# Minibinder variants against a bacterial ParB/Sulfiredoxin domain-containing protein

The target is a bacterial ParB/Sulfiredoxin domain-containing protein.

Target sequence: MSKKVEIKWLSEPEEHDYQAALSYLCLLYDEQTAITHADKLKRASISKFKAKDIFRASNLSLLGVSNAHVEKDQQKIKLGEQLSPLLLTRDPVNGKVIVADGYHRLCAVYTYDEDAVIPCKIA

Starting minibinder: NGEDSNEEVELTPELRRRVEDVAERAVERLYEKNHYVVLEILAYGVRFDRTRGEYDVFTANVFIRYRPVGSEREREAVLRPRIRLFKRR

Structure prediction before any mutation:
Amino acid sequence: MSKKVEIKWLSEPEEHDYQAALSYLCLLYDEQTAITHADKLKRASISKFKAKDIFRASNLSLLGVSNAHVEKDQQKIKLGEQLSPLLLTRDPVNGKVIVADGYHRLCAVYTYDEDAVIPCKIA
Amino acid sequence: NGEDSNEEVELTPELRRRVEDVAERAVERLYEKNHYVVLEILAYGVRFDRTRGEYDVFTANVFIRYRPVGSEREREAVLRPRIRLFKRR
């Protein structure tokens, strides 16, 4: 018998989350395109998606506790600390969703419950 | 006599570390999402470029040693990301 851990979320991403997303998107897109996505994310409302659906749409690998960032996020969950919502970018040309910020949080949450409903902003 | 107040942002040790952390995380996430295992990552040579709008813009070198998932063939690269931080205060 395992205890279910309630995963707690901030109501909005923090400013540093948007900075991280922009910095990542600048590796994928030209500067103007990346800034446009980041600005849209700041204005977007919260949407909710299941962890497994985000993985399927993003084609990402599940990182385990050997990854220091995933381990840190798992400790936050165990301690009842709040996680920031994920920042997602639509990539319809490739039929994918890009996790612009929150990949390690997604991995940590998935480990507890693949059906967990995750607050996200998506643009 | 108009005063010129266009000083570069000073790279304090704290600010340098912030830029390095953001640069390393961005590059690390890029490689992880492309199905690589990151073996070593190090940002270095941080430089302030300019302020643009609400951002201070920096450049950093990021050395990364990595391998494809399912392979033992190690590879190395150096990237030069531009890092944008919101102006402090």

All structures and binding effects described here are computed predictions rather than measurements.

## Round 1: R18→E and K33→P

Both mutations lie in binder helix 1, where R18 grazes target Q19 and K33 rests against target L60. Predicted affinity decreases sharply, and the starting design is retained. The model cannot place the variant reliably. Proline lacks a backbone amide hydrogen and may distort the helix, although its effect cannot be separated from the charge reversal at position 18.

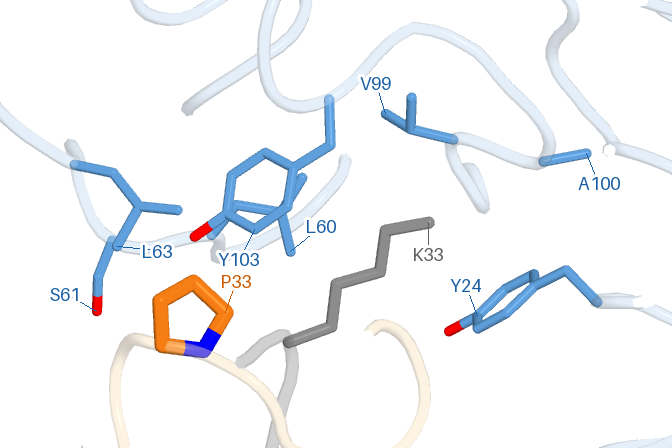
K33→P is overlaid on the earlier pose near target Y24, L60 and Y103, with the old side chain gray, the new one orange and target residues blue. Each close-up shows one of several predicted models, with close polar atoms joined by dashes; a bond that most other predictions lack is treated as absent in the text.

## Round 2: L85→Y

Binder L85, in strand 5, lies against target Q19. With tyrosine here, predicted affinity is essentially unchanged, so leucine stays. Y85 keeps the Q19 contact, suggesting that either side chain can cover this glutamine. Elsewhere, binder Y55 gains contact with target I35 and a hydrogen bond to target D39, without evident net benefit.

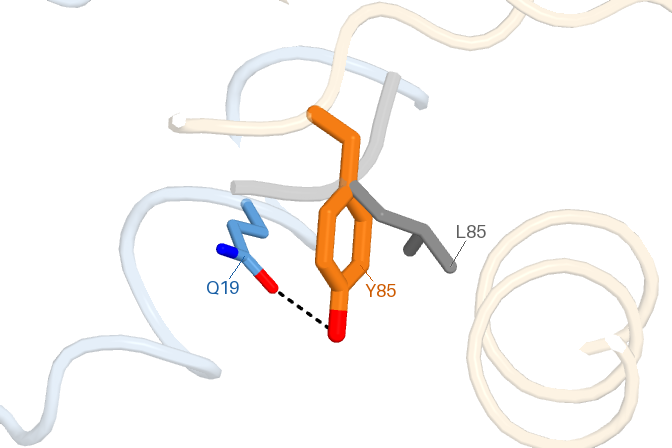
L85→Y is shown beside target Q19.

## Round 3: L30→Y

Tyrosine replaces binder L30, a helix 1 residue in nonpolar contact with target L27. The variant is much less likely to bind, by the model, and is set aside. No dependable bound arrangement emerges. A long aromatic side chain with a polar tip probably fits poorly in the space that leucine occupies.

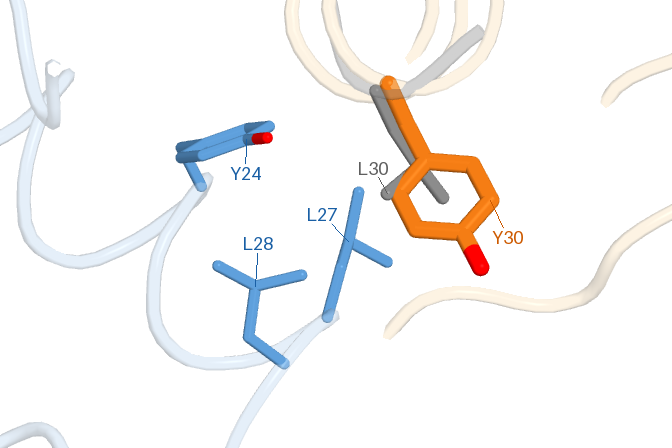
L30→Y appears with target Y24, L27 and L28.

## Round 4: R25→D and R29→N

In binder helix 1, R25 only brushes target H69. Binder R29 contacts target Y24 and H104, hydrogen-bonds to the A20 backbone and forms a salt bridge with D101. Replacing both arginines is predicted to boost binding greatly, and the variant becomes the best design so far.

D25 lightly touches target A20, while N29 retains only the contact with target Y24. These sparser contacts do not explain the gain. Shorter side chains or reduced positive charge may let the helix settle more comfortably, but neither mutation can be credited alone.

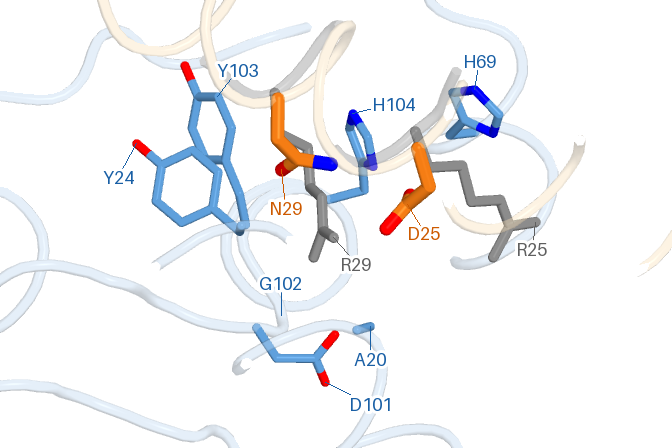
R25→D and R29→N are shown among target A20, Y24, H69, D101 and H104.

## Round 5: N29→L and E32→T

Binder N29 sits against target Y24. One helical turn away, binder E32 contacts target L63, Y103 and H104 and hydrogen-bonds to N67 and H104. The paired mutations cause a large decrease in predicted affinity, and neither is kept.

The binder shifts on the target, with L29 meeting target Y24, L60 and Y103, and T32 meeting S61 and Y103. Binder E28 leaves target H69 and takes over the hydrogen bonds to N67 and H104. Threonine is plausibly too short to replace glutamate in this polar network, though the leucine may also contribute.

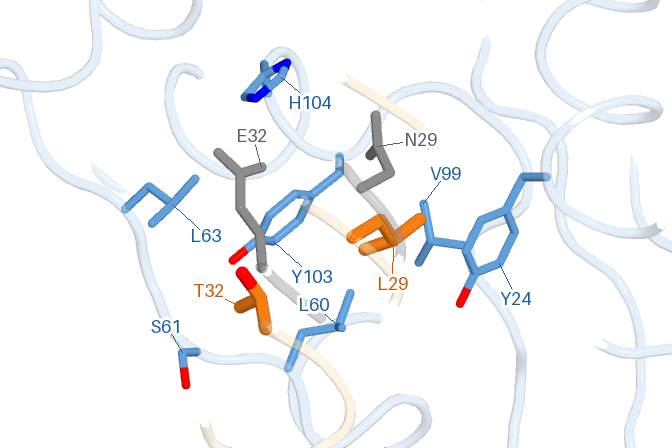
N29→L and E32→T are drawn with target Y24, L60, S61, L63, Y103 and H104.

## Round 6: N29→F and F86→E

This round changes binder N29, next to target Y24, along with F86 in strand 5. The F86 ring lies against target E15, Y18, Q19 and K42, and a backbone hydrogen bond links the residue to Q19. The combination is predicted to diminish binding strongly and is dropped.

E86 forms a salt bridge with target K42 but gives up the ring's packing and approaches the like charge of target E15. F29 touches target Y24, V99 and Y103, while binder K33 loses its hold on the latter two and hydrogen-bonds to Y24. Either disturbance could account for the result.

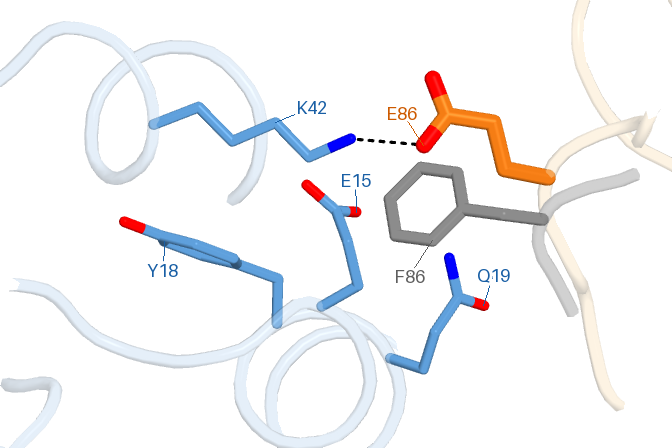
F86→E is shown among target E15, Y18, Q19 and K42.

## Round 7: K33→F

In the best design so far, binder K33 runs alongside target Y24, L60 and Y103 and hydrogen-bonds to the V99 backbone. Predicted affinity decreases steeply with phenylalanine, so lysine remains. The model finds no convincing complex. Lysine likely suits this site because its slender chain packs between nonpolar groups while its amine reaches a backbone carbonyl, a combination that a rigid ring cannot supply.

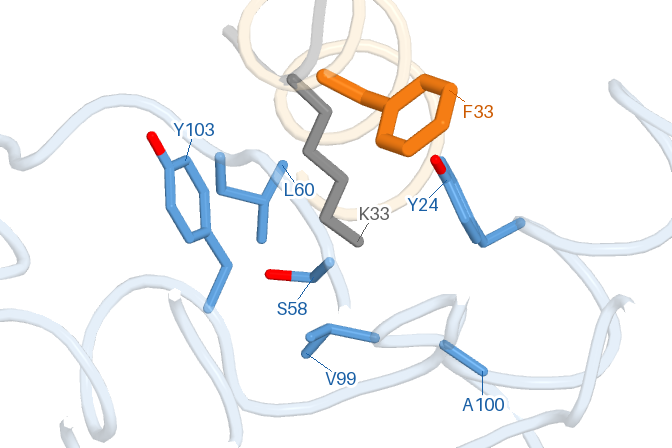
K33→F appears beside target Y24, L60, V99 and Y103.

## Round 8: L30→I

Binder L30, which now contacts target Y24 and L27, is exchanged for its isomer. By the model, the variant is far less likely to bind, and it is not carried forward. I30 keeps both contacts and also reaches target L28, so lost contacts are not the explanation. Isoleucine branches next to the backbone and favors helices less than leucine does, which may matter here. Together with round 3, this suggests a position sensitive to side-chain shape.

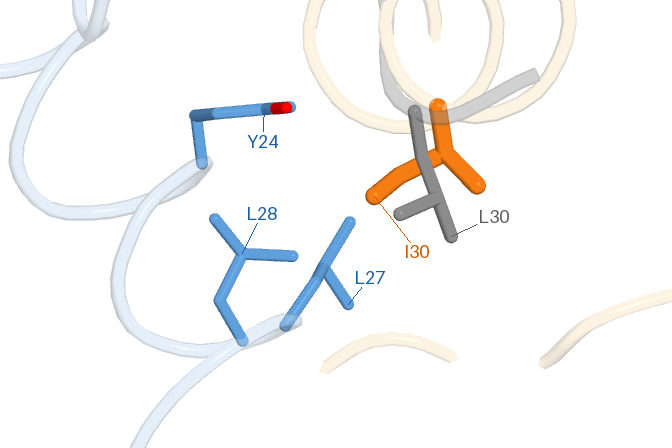
L30→I is drawn against target Y24, L27 and L28.

## Round 9: N29→T and Y55→L

Binder N29 touches target Y24, and binder Y55, in strand 3, touches target L22. Mutating the pair decreases predicted affinity substantially, leaving the best design so far unchanged.

T29 adds a contact with target Y103 and L55 adds one with target I35. However, binder A26 separates from target S23, and binder L30 from target Y24. The branched threonine may alter how helix 1 sits, but removal of the tyrosine could matter as well.

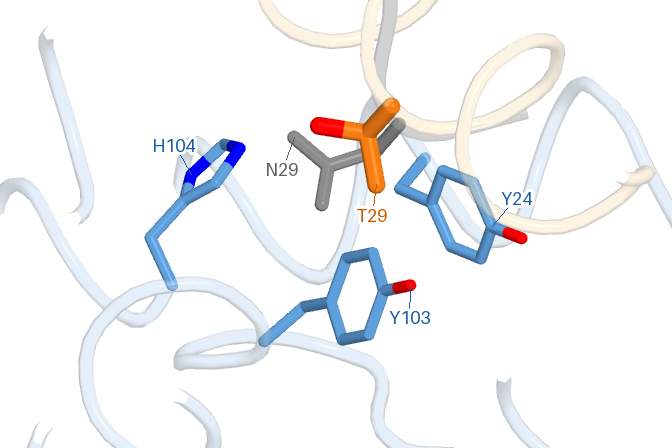
N29→T is shown with target Y24, Y103 and H104.

## Round 10: I83→D

Binder I83, in strand 5, makes only marginal contact with target S23. Aspartate is predicted to diminish binding severely and is rejected. The variant has no reliable placement on the target. Isoleucine may support the binder's own fold, whereas aspartate is a poor strand former and is costly to shield from water. A residue with little direct contact is therefore not necessarily free to change.

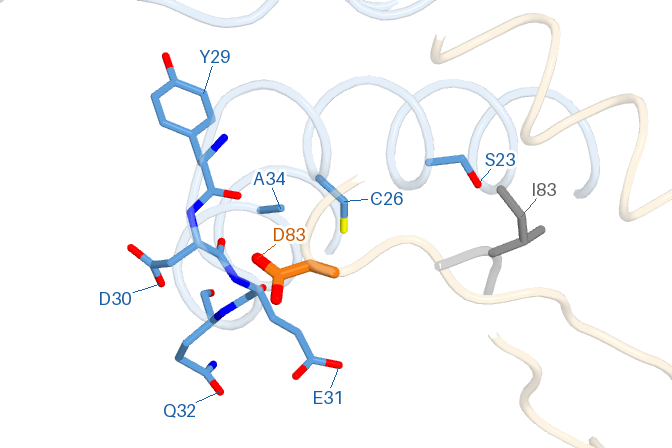
I83→D is superimposed on the earlier pose near target S23, C26, D30 and E31.

## Round 11: K33→I and Y55→N

The mutations replace binder K33, which engages target Y24, L60, Y103 and the V99 backbone, and binder Y55, which leans on target L22. The resulting design is much less likely to bind, by the model, and both original residues stay.

I33 still meets target L60 and Y103, but its side chain cannot donate a hydrogen bond. N55 scarcely reaches target L22 and I35. Losing the lysine amine is a plausible cause, consistent with round 7, although reduced packing at position 55 may share responsibility.

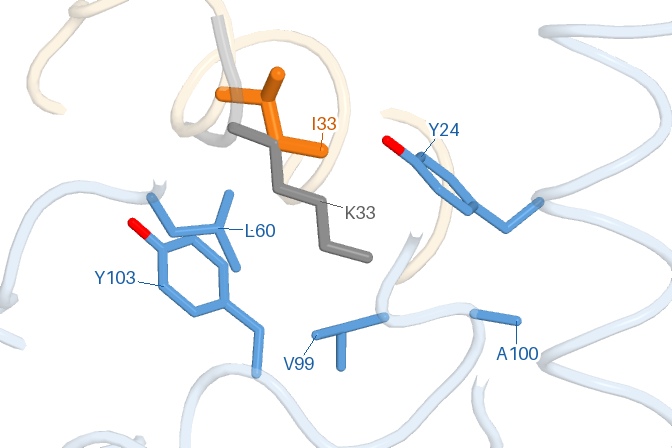
K33→I appears among target Y24, L60, V99 and Y103.

## Round 12: A26→F

Binder A26 presents its methyl group from helix 1 to target S23. A large decrease in predicted affinity follows the change to phenylalanine, and alanine is retained. The model does not settle on a bound structure. The helix probably passes too close to the target at this point to leave room for a ring.

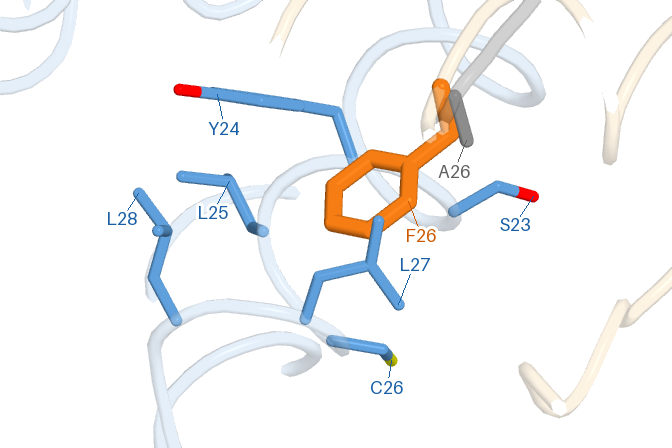
A26→F is overlaid on the earlier pose beside target S23, Y24 and L27.

## Round 13: N29→L

Leucine again replaces binder N29 beside target Y24, this time with no accompanying mutation. It is predicted to diminish binding markedly, so asparagine stays. L29 contacts target Y24, Y103 and H104, while binder E32 loses its packing against H104. The leucine may intrude on the polar site around E32. This mutation is unfavorable on its own, so round 5 cannot establish the effect of E32→T.

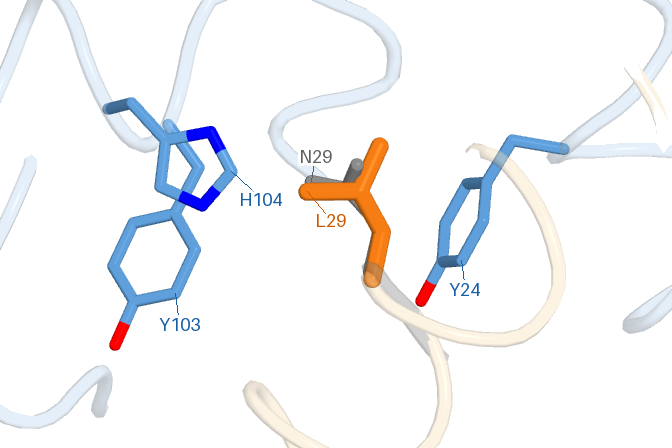
N29→L is drawn with target Y24, Y103 and H104.

## Round 14: H35→D

Binder H35, in the loop after helix 1, hydrogen-bonds to target S61. Predicted affinity increases with aspartate, and this variant becomes the best design so far. D35 preserves the bond to S61, and binder R18 gains a hydrogen bond to target Q19. A compact carboxylate may be a better partner for the serine, though the local contacts alone do not distinguish the two residues.

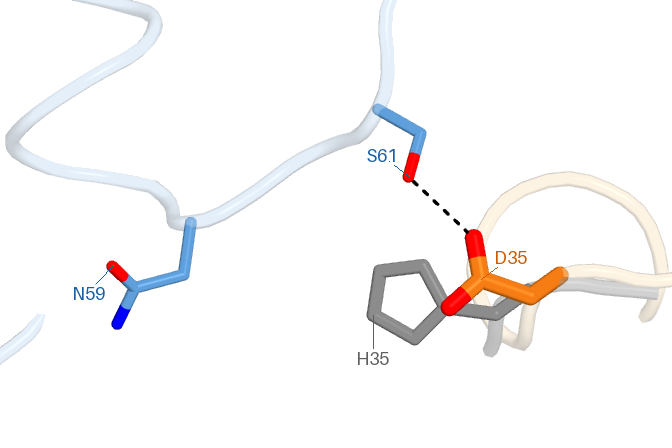
H35→D is shown next to target N59 and S61.

## Round 15: D35→E and R84→D

Binder D35 hydrogen-bonds to target S61. Binder R84, in strand 5, lies across target L22, C26 and E31 and forms a salt bridge with E31. Together, the mutations make the design far less likely to bind, by the model, and both are discarded.

No trustworthy complex is obtained. Aspartate at position 84 would offer less packing surface and face the negative charge of target E31, making it a likely contributor. The longer glutamate at position 35 might also misalign the bond to S61.

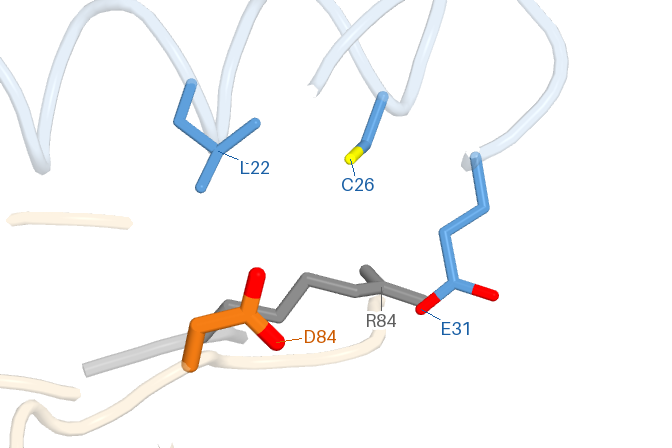
R84→D is laid over the earlier pose near target L22, C26 and E31.

## Round 16: E32→H

Binder E32 rests against target L63 and H104 and hydrogen-bonds to N67 and H104. Histidine decreases predicted affinity greatly, and glutamate is kept. The variant's position on the target is uncertain. A bulkier, mostly neutral ring probably cannot reproduce the reach and hydrogen-bond geometry of the carboxylate.

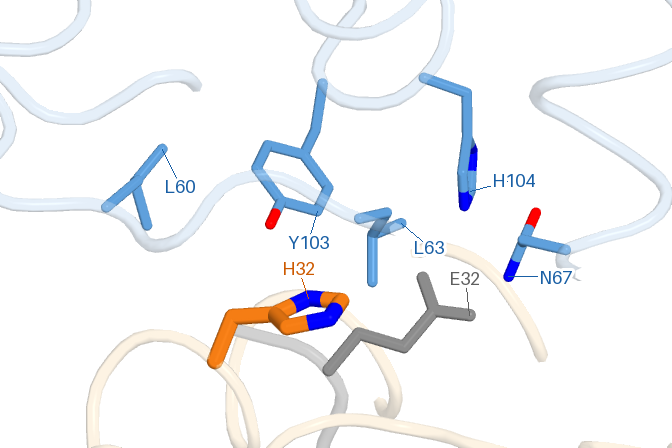
E32→H appears with target L63, N67, Y103 and H104.

## Round 17: R84→F

Phenylalanine replaces binder R84, which contacts target L22 and C26 and pairs with the charge of target E31. The mutation is predicted to boost binding and is carried forward.

F84 covers target L22, C26, E31 and I35 and makes a backbone hydrogen bond with S23. Binder R50 now forms a salt bridge with target E31, and binder R52 hydrogen-bonds to target Q32 and touches I35. Binder R18 loses its bond to target Q19, and binder A26 its contact with S23. The ring likely suits this largely nonpolar patch, while arginines from strand 2 satisfy the acidic edge.

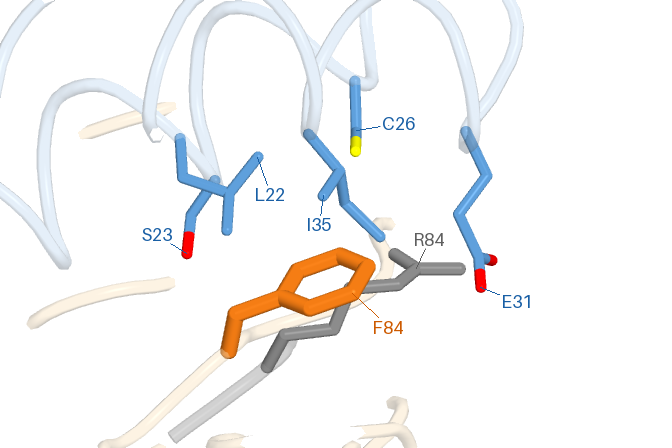
R84→F is shown against target L22, S23, C26, E31 and I35.

## Final design and interface preferences

The round 17 variant is the best overall. It carries R25→D, R29→N, H35→D and R84→F, and its predicted affinity is much higher than that of the starting design.

Final sequence: NGEDSNEEVELTPELRRRVEDVAEDAVENLYEKNDYVVLEILAYGVRFDRTRGEYDVFTANVFIRYRPVGSEREREAVLRPRIFLFKRR

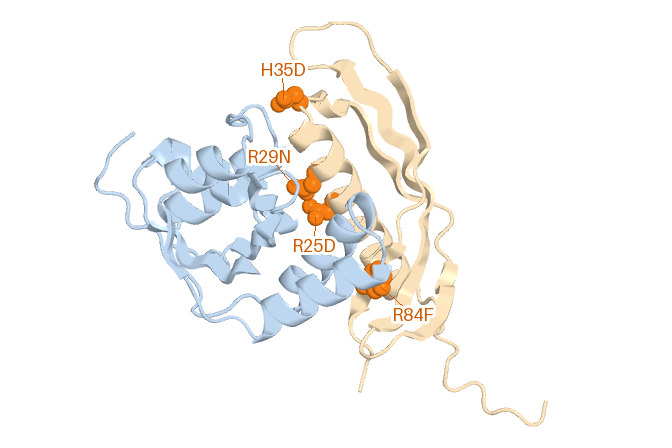
The final complex shows the target in pale blue and the binder in pale orange, with side chains that differ from the start as orange spheres.

The final interface is modelled with confidence and rests mainly on binder helix 1 and strand 5. Along the helix, the predictions favor a close fit: a small alanine at position 26, asparagine at 29 against target Y24, and leucine at 30 against target L27. They also favor polar groups with suitable reach, namely glutamate at 32 for target N67 and H104, lysine at 33 for the target V99 backbone, and aspartate at loop position 35 for target S61. Binder D25 is supported only in combination with N29, and it lies near the like charge of target D101.

On the strands, the predictions favor phenylalanine at 84 over target L22, C26 and I35, with nearby binder arginines pairing with target E31. Isoleucine is preferred to aspartate at 83, while position 85 accepts leucine or tyrosine. The aromatic binder residues Y55 and F86 appear worth keeping, although the evidence comes only from paired mutations.

The predictions argue against aromatic rings at binder positions 26, 30, 32 and 33, isoleucine at 30 and leucine at 29. Less directly, they disfavor proline in helix 1 and acidic residues at 84 or 86, which face target glutamates. Additional contacts do not by themselves increase predicted affinity, and each side chain's shape and polarity appear to matter more.